Q: What chemical problem does this site on the DUF1491 family protein from Acetobacteraceae pose for a nanobody?

A: It mixes exposed strand backbone and hydrophobic side chains with charges of both signs, so a binder must cover greasy surface without stranding polar groups. The structures and effects described here are predictions and may not reflect real binding.

Q: The target sequence is: MTARLKAGLWVRALLRQTAMQGHSAMVLRRGDEDAGAVIVVLIDRAGGLAVLREQAAFGEDEAGWTRVEVADQAALDAYLDRQRRYDPDLWVIELEVPAVSDPVEGTLGTRGAA

The starting nanobody, numbered sequentially along its chain, is: QVQLQESGGGLVQAGGSLRLSCAASGHTLSSLFVGWFRQAPGKEREFVGAIGSNSRRTSYADSVKDRFTISRDNAKNTVYLEMNNLKPEDTAVYYCAATEKFGIDPWLESDYEYWGQGTQVTVSS

Structure prediction before any mutation:
């Protein structure tokens, strides 16, 4: 049976792909290399913020991410601190996009690997 | 090319504070991703914290979170590491590092293209 892609490997692939597109990406917090869950923080140049949380389970026709709205930097920091306390194995990645309102979930991919 | 120089190290009592500086020549630090690392005697070099180029977002190792703060002064082409509530285990040579890369894992030393020579920080009990 094909194993699920390791979290650290998926994250590094995302960083490389984003860099090849000329966009900024950064690991804000390292999680467990093997099975750590992933949160992606979206930012844009207009000051927009959004959060994508990796879904624990999803159907084949689902994007694999839950979008969480955050009002500002303080709300984002509080959200991330709470998530870290509940799941110390969590990865947090910052990803710059043209606009946080764009539905990037479908192009971001998942660790379920096709 | 880019040359980085750390300064501000020294001897300090536990509970005290220091501010380290990382100055650059040959490039504008505001366009670089900048990280801080440290190496205690007999140990591997470890990540301390970093500041992004455009986002100005910071990340920190768990051991220093809430005690250390990284900031940037673009007018002086300098990045700072403010260290508060210092502990003897913070004793180390501190290095600043930088890269022009866009996709960065701050913990990964091989992602950094430029390195300073280091400045000693000693925290006495």
């Amino acid at each position: 049976m094909t194993a699920r892609l390791k979290a650290g490997l998926w994250v590094r692939a995302l960083l490389r792909q984003t860099a090849m597109q000329g966009h900024s990406a950064m690991v804000l917090r390292r999680g467990d290399e093997d099975a750590g869950a992933v949160i992606v923080v979206l930012i844009d140049r207009a000051g927009g913020l959004a959060v994508l949380r990796e879904q624990a389970a999803f159907g084949e026709d689902e994007a694999g991410w839950t979008r969480v709205e955050v009002a500002d930097q303080a709300a984002l920091d509080a959200y991330l601190d709470r998530q870290r306390r509940y799941d110390p194995d969590l990865w947090v990645i910052e990803l710059e996009v043209p606009a946080v309102s764009d539905p990037v979930e479908g192009t971001l991919g998942t660790r379920g690997a096709a | 090319q880019v040359q980085l120089q750390e300064s501000g190290g020294g001897l300090v009592q536990a509970g005290g504070s220091l501010r380290l500086s990382c100055a650059a020549s040959g490039h504008t630090l505001s366009s670089l991703f900048v990280g801080w690392f440290r190496q205690a005697p007999g140990k591997e070099r470890e990540f301390v914290g970093a500041i992004g180029s455009n986002s100005r977002r910071t990340s920190y190792a768990d051991s220093v979170k809430d005690r250390f703060t990284i900031s940037r002064d673009n007018a002086k082409n300098t990045v700072y590491l403010e260290m508060n509530n210092l502990k003897p285990e913070d004793t180390a040579v501190y290095y600043c590092a930088a890269t022009e890369k866009f996709g960065i894992d701050p913990w990964l030393e091989s992602d950094y293209e430029y390195w300073g020579q280091g400045t000693q920080v000693t925290v006495s009990s």

How do they meet?

A: The binder's CDR3 pairs with the target strand at Ala25 and Val27, while CDR2 lies by target Leu28 and Glu94. Each design alters the incumbent, the best binder so far.

Q: In CDR2, Ser55 hydrogen-bonds to target Glu94. Is p.Ser55Tyr worth pursuing?

A: Not for binding, which is predicted to be about unchanged. Tyrosine reaches target Ile43 and hydrogen-bonds to Glu96 instead, apparently an even trade. Serine stays.

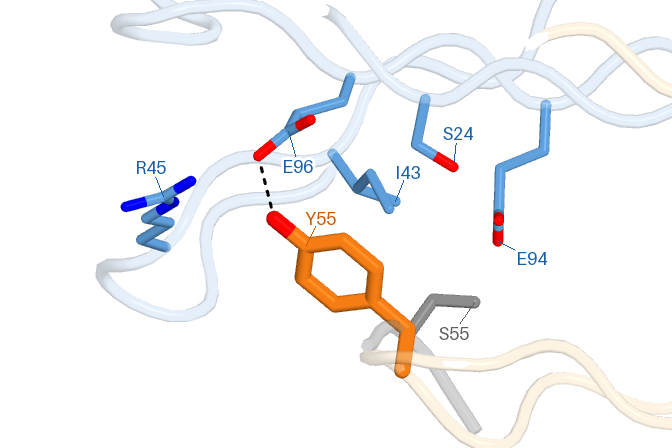
p.Ser55Tyr near Ile43, Glu94 and Glu96, with the old side chain gray, the new one orange and target residues blue. Dashes in these pictures mark polar contacts in a single prediction; only those that persist from model to model count as bonds in the text.

Q: Arg57 lies against target Leu28, hydrogen-bonds to Gln73 and salt-bridges to Glu94. How does p.Arg57Met compare with the incumbent?

A: It is predicted to bind more tightly and becomes the incumbent. Methionine keeps only a packing contact with Glu94, while binder Ser59 gains a hydrogen bond to target Leu28's backbone. A flexible, uncharged chain may suit this leucine-rich patch better.

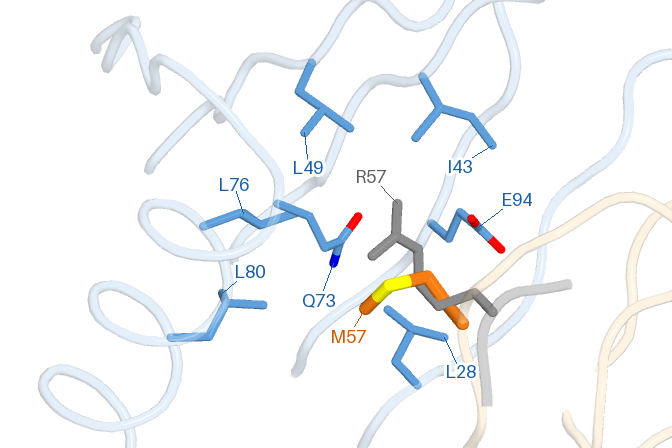
p.Arg57Met amid target Leu28, Gln73, Leu76 and Glu94.

Q: In CDR3, Ile104 touches target Met26 and pairs its backbone with Ala25 and Val27. Can p.Ile104Asp out-bind the incumbent?

A: No, it falls far short in the prediction, and no reliable binding arrangement emerges. Burying a carboxylate beside the paired strands is probably costly.

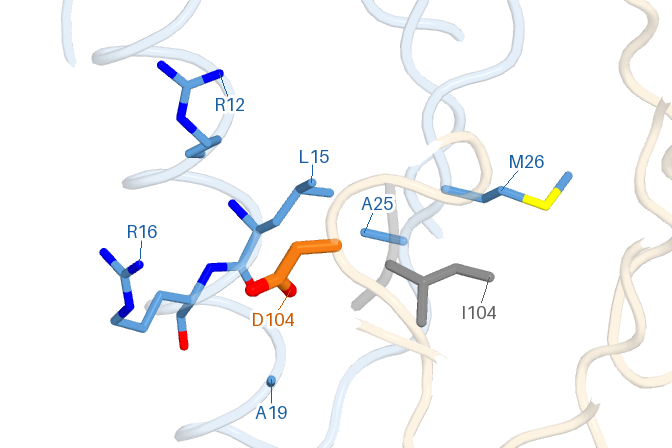
p.Ile104Asp laid onto the earlier pose, near target Ala25 and Met26.

Q: Asp105 rests against target Val27 and salt-bridges to Arg30. What does p.Asp105Glu do to the strength of the complex?

A: It strengthens the modelled complex and is carried forward. Glutamate pairs with target Arg12 instead, plausibly thanks to its extra methylene. Binder Met57 also gains target Leu76, although Trp107 loses target Leu28 and Arg29.

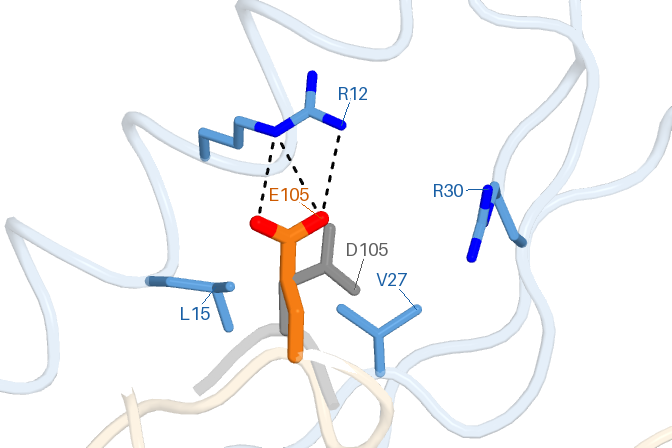
p.Asp105Glu with target Arg12, Val27 and Arg30.

Q: Ser59 touches target Leu28 and hydrogen-bonds to its backbone. Does p.Ser59Asp impair binding?

A: Yes, predicted binding is severely impaired. Aspartate forms salt bridges with target Arg29 and Arg84, but the binder shifts, loosening Phe33's hold on the target strand and breaking Ser55's hydrogen bond. The new ion pairs seemingly cannot repay that disturbance.

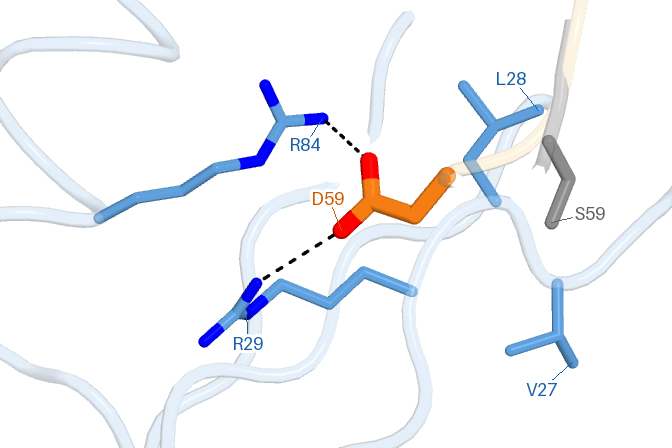
p.Ser59Asp beside target Leu28, Arg29 and Arg84.

Q: Return to Ile104, with its strand pairing and contact with target Met26. Evaluate the effect of p.Ile104Tyr on affinity.

A: Computed affinity decreases sharply. Tyrosine keeps those interactions, so contacts hardly explain it. Given the aspartate result, this position may need a compact, nonpolar, strand-favoring residue.

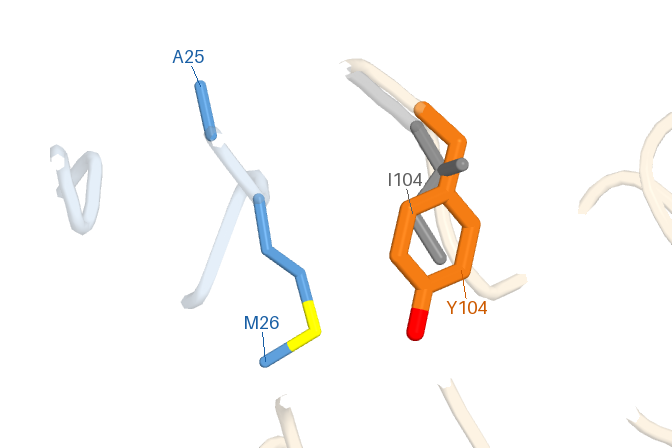
p.Ile104Tyr against target Ala25 and Met26.

Q: Ile51 in CDR2 only grazes target Met26. Is p.Ile51Leu worth pursuing?

A: Not for binding; the prediction is about the same, and isoleucine stays. Leucine is just as peripheral, so the changed branching probably matters little.

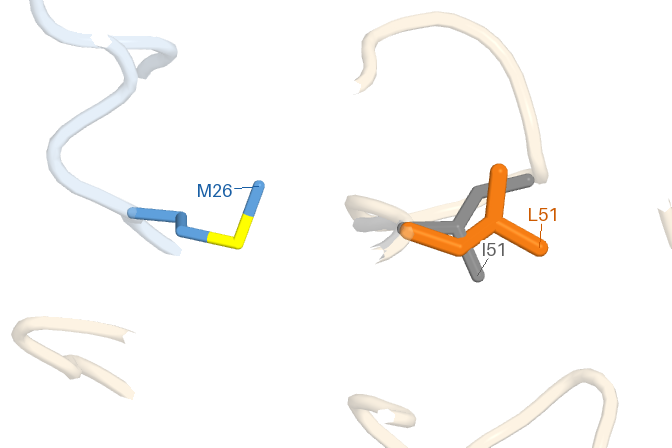
p.Ile51Leu near target Met26.

Q: Ser55 still hydrogen-bonds to target Glu94. How does p.Ser55Gly compare?

A: It is expected to bind much as the incumbent does and is not kept. Glycine makes no lasting contact, while binder Arg56 reaches target Ile43. As with tyrosine, the bond to Glu94 looks dispensable.

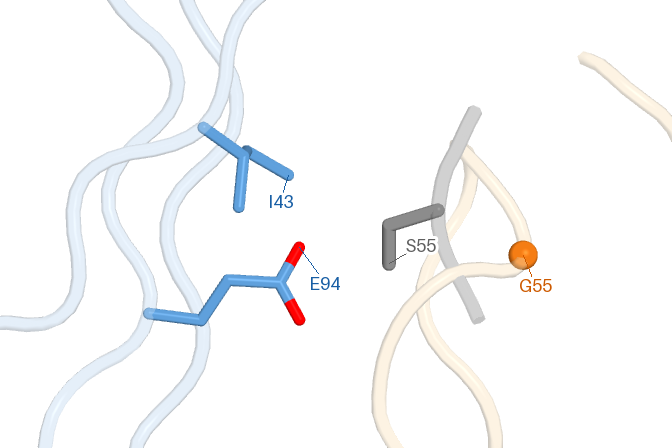
p.Ser55Gly near target Ile43 and Glu94.

Q: Glu100 in CDR3 has no persistent partner on the target. Can p.Glu100Ser out-bind the incumbent?

A: No, the prediction is a tie, so glutamate remains. Serine also stays clear of the target, suggesting this charge contributes little.

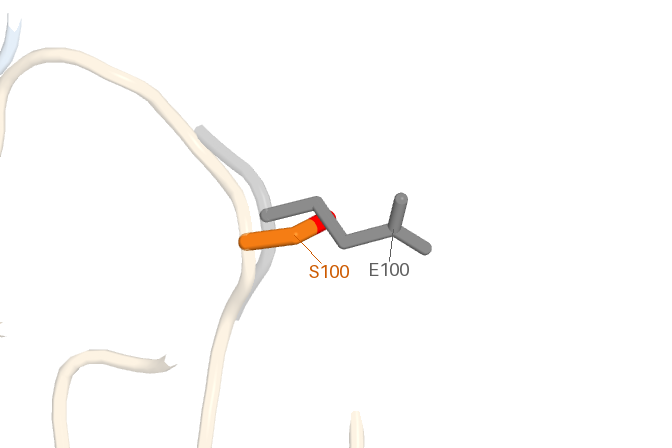
p.Glu100Ser, with no target residue close enough to show.

Q: Phe33 in CDR1 covers target Ser24, Ala25 and Met26. What does p.Phe33Pro do to the strength of the complex?

A: Nothing notable is predicted, and the incumbent stands. Proline gives up those contacts and binder Ser55 loses its hydrogen bond, so both may be secondary.

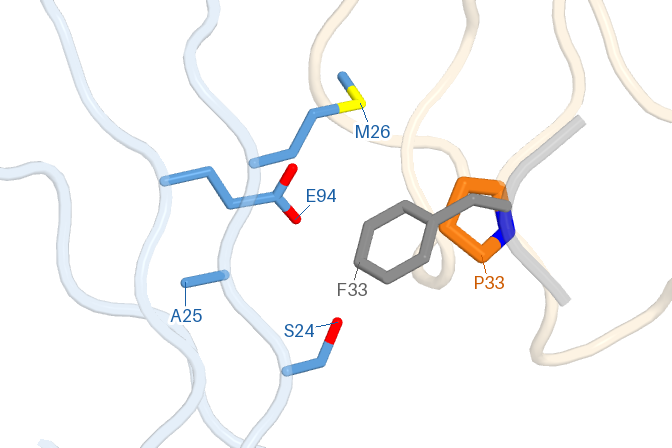
p.Phe33Pro near target Ser24, Ala25 and Met26.

Q: Phe102 lies along target Ala19, Gly22, His23 and Ser24, pairing its backbone with Ala25. Does p.Phe102Tyr impair binding?

A: No, predicted binding is left intact, though without a gain to carry forward. Tyrosine preserves all of these but the Ser24 contact, so the shared ring probably does the work.

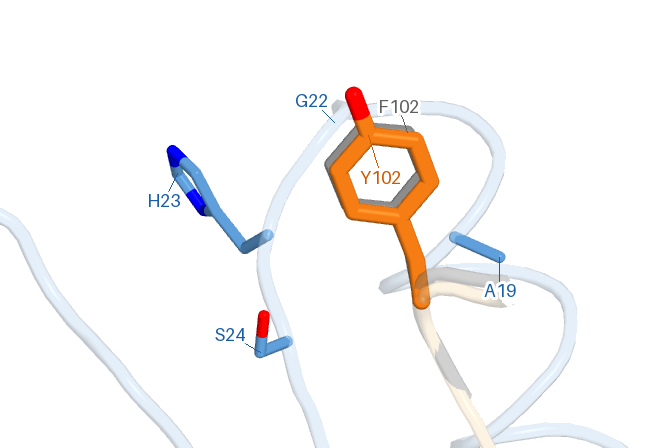
p.Phe102Tyr with target Ala19, Gly22, His23 and Ser24.

Q: Gly103 just brushes target Leu15, Ala19 and Ala25. Evaluate the effect of p.Gly103Asp.

A: Predicted affinity drops steeply. Aspartate presses against Leu15 and Ala19, probably forcing a charge into a tight, nonpolar space. Glycine's backbone freedom may also be missed.

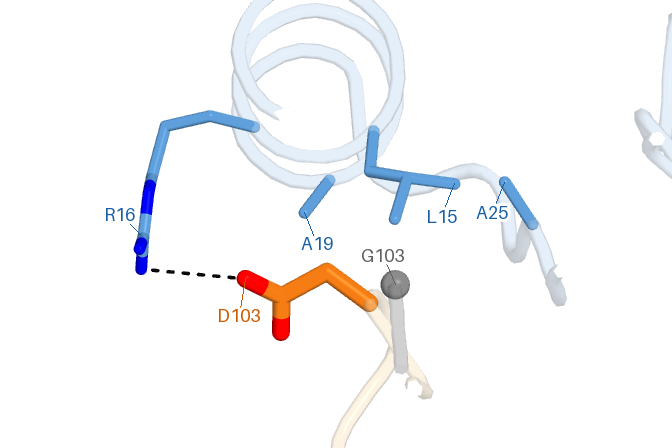
p.Gly103Asp beside target Leu15, Ala19 and Ala25.

Q: Met57 now touches target Leu28, Leu76 and Glu94. Is p.Met57Val worth pursuing?

A: No, it is predicted to bind far worse. Valine scarcely reaches Leu28, and the binder shifts, with its Arg56 taking up target Gln73 and Glu94. Hydrophobicity alone seems insufficient: arginine and methionine both offer length that valine lacks.

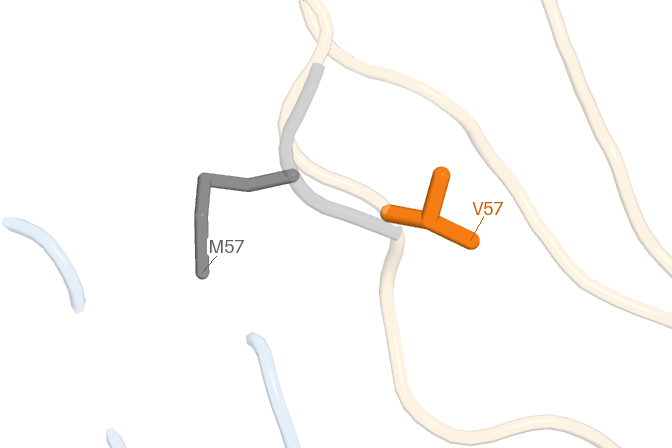
p.Met57Val, with the old binder laid onto the new pose and no target residue close enough to show.

Q: Pro106 sits against target Met26 and Val27. How does p.Pro106Lys compare with the incumbent?

A: Modelled binding is about equal, so proline stays. In a shifted pose, lysine touches Met26 and Leu28 and hydrogen-bonds to the backbone of Val27 and Leu28. These gains may offset losses, including binder Met57's contact with Leu28.

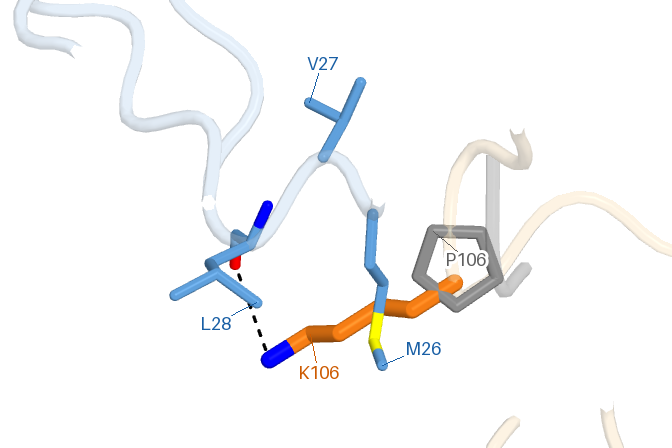
p.Pro106Lys along target Met26, Val27 and Leu28.

Q: Can p.Pro106Ile, at that same spot against target Met26 and Val27, out-bind the incumbent?

A: No, it is predicted to fall far short. Isoleucine touches Leu28 instead, and binder Phe102 loses its backbone bond to target Ala25, which Gly103 takes over. Since lysine is tolerated, branching near the backbone may be what distorts the loop.

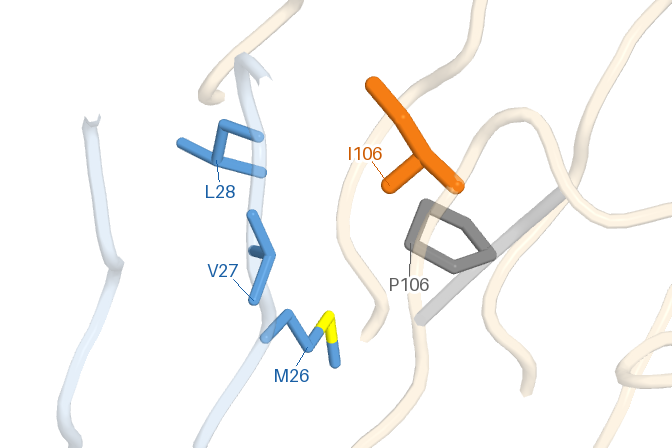
p.Pro106Ile along target Met26, Val27 and Leu28.

Q: Ser53 in CDR2 hydrogen-bonds to target Ser24. What does p.Ser53Arg do to the strength of the complex?

A: It strengthens the predicted complex and joins the incumbent. Arginine keeps a hydrogen bond to Ser24 and also lies against it. No salt bridge appears, so the added packing is the likelier explanation.

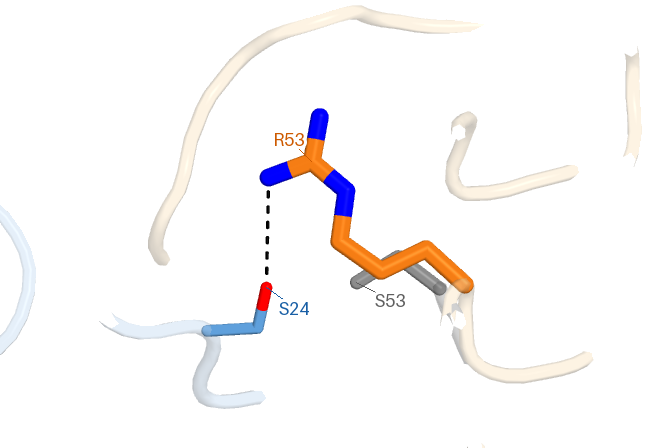
p.Ser53Arg beside target Ser24.

Q: Glu105 leans on target Arg12 and salt-bridges to it. Does p.Glu105Asp impair binding?

A: Yes, heavily, in the prediction. Aspartate returns to target Val27 and Arg30, and binder Ser59 loses its hydrogen bond to target Leu28. The charge is identical, which again points to reach toward Arg12.

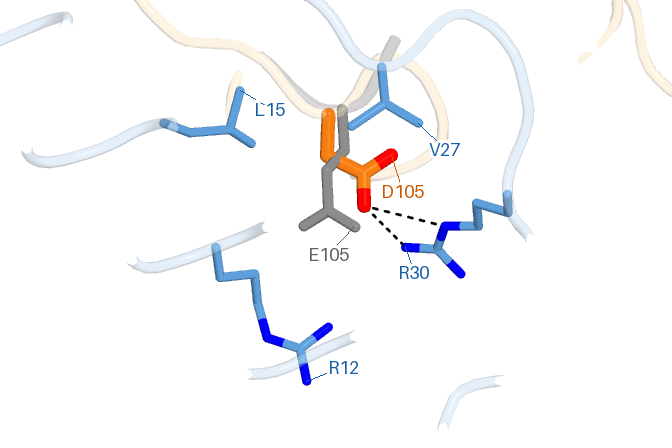
p.Glu105Asp with target Arg12, Val27 and Arg30.

Q: Which design is best overall?

A: The one carrying p.Ser53Arg + p.Arg57Met + p.Asp105Glu, predicted to bind far better than the start, with a confidently modelled interface.

Its sequence is: QVQLQESGGGLVQAGGSLRLSCAASGHTLSSLFVGWFRQAPGKEREFVGAIGRNSRMTSYADSVKDRFTISRDNAKNTVYLEMNNLKPEDTAVYYCAATEKFGIEPWLESDYEYWGQGTQVTVSS

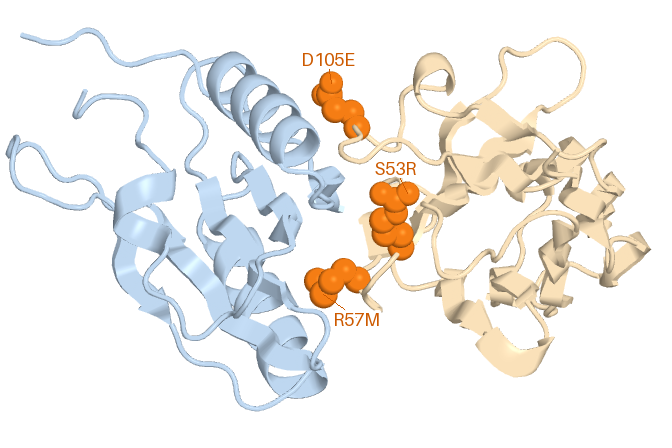
The final complex, with the target pale blue, the binder pale orange and side chains differing from the start as orange spheres.

Q: What does this target want from a binder?

A: The predictions favor a CDR3 paired with the target strand at Ala25 and Val27. That means an aromatic ring at binder position 102, glycine at 103, isoleucine at 104, and glutamate at 105 to reach target Arg12. Proline or lysine suits 106; Trp107 also contacts the target but is untested.

In CDR2, they favor arginine at 53 against target Ser24, a long, uncharged methionine at 57 by target Leu28 and Leu76, and serine at 59. Binder positions 33, 51, 55 and 100 tolerate the substitutions tried.

They disfavor aspartate at 59, 103, 104 or 105, tyrosine at 104, and the beta-branched valine at 57 or isoleucine at 106. Extra salt bridges appear to count for little if they pull the binder out of position.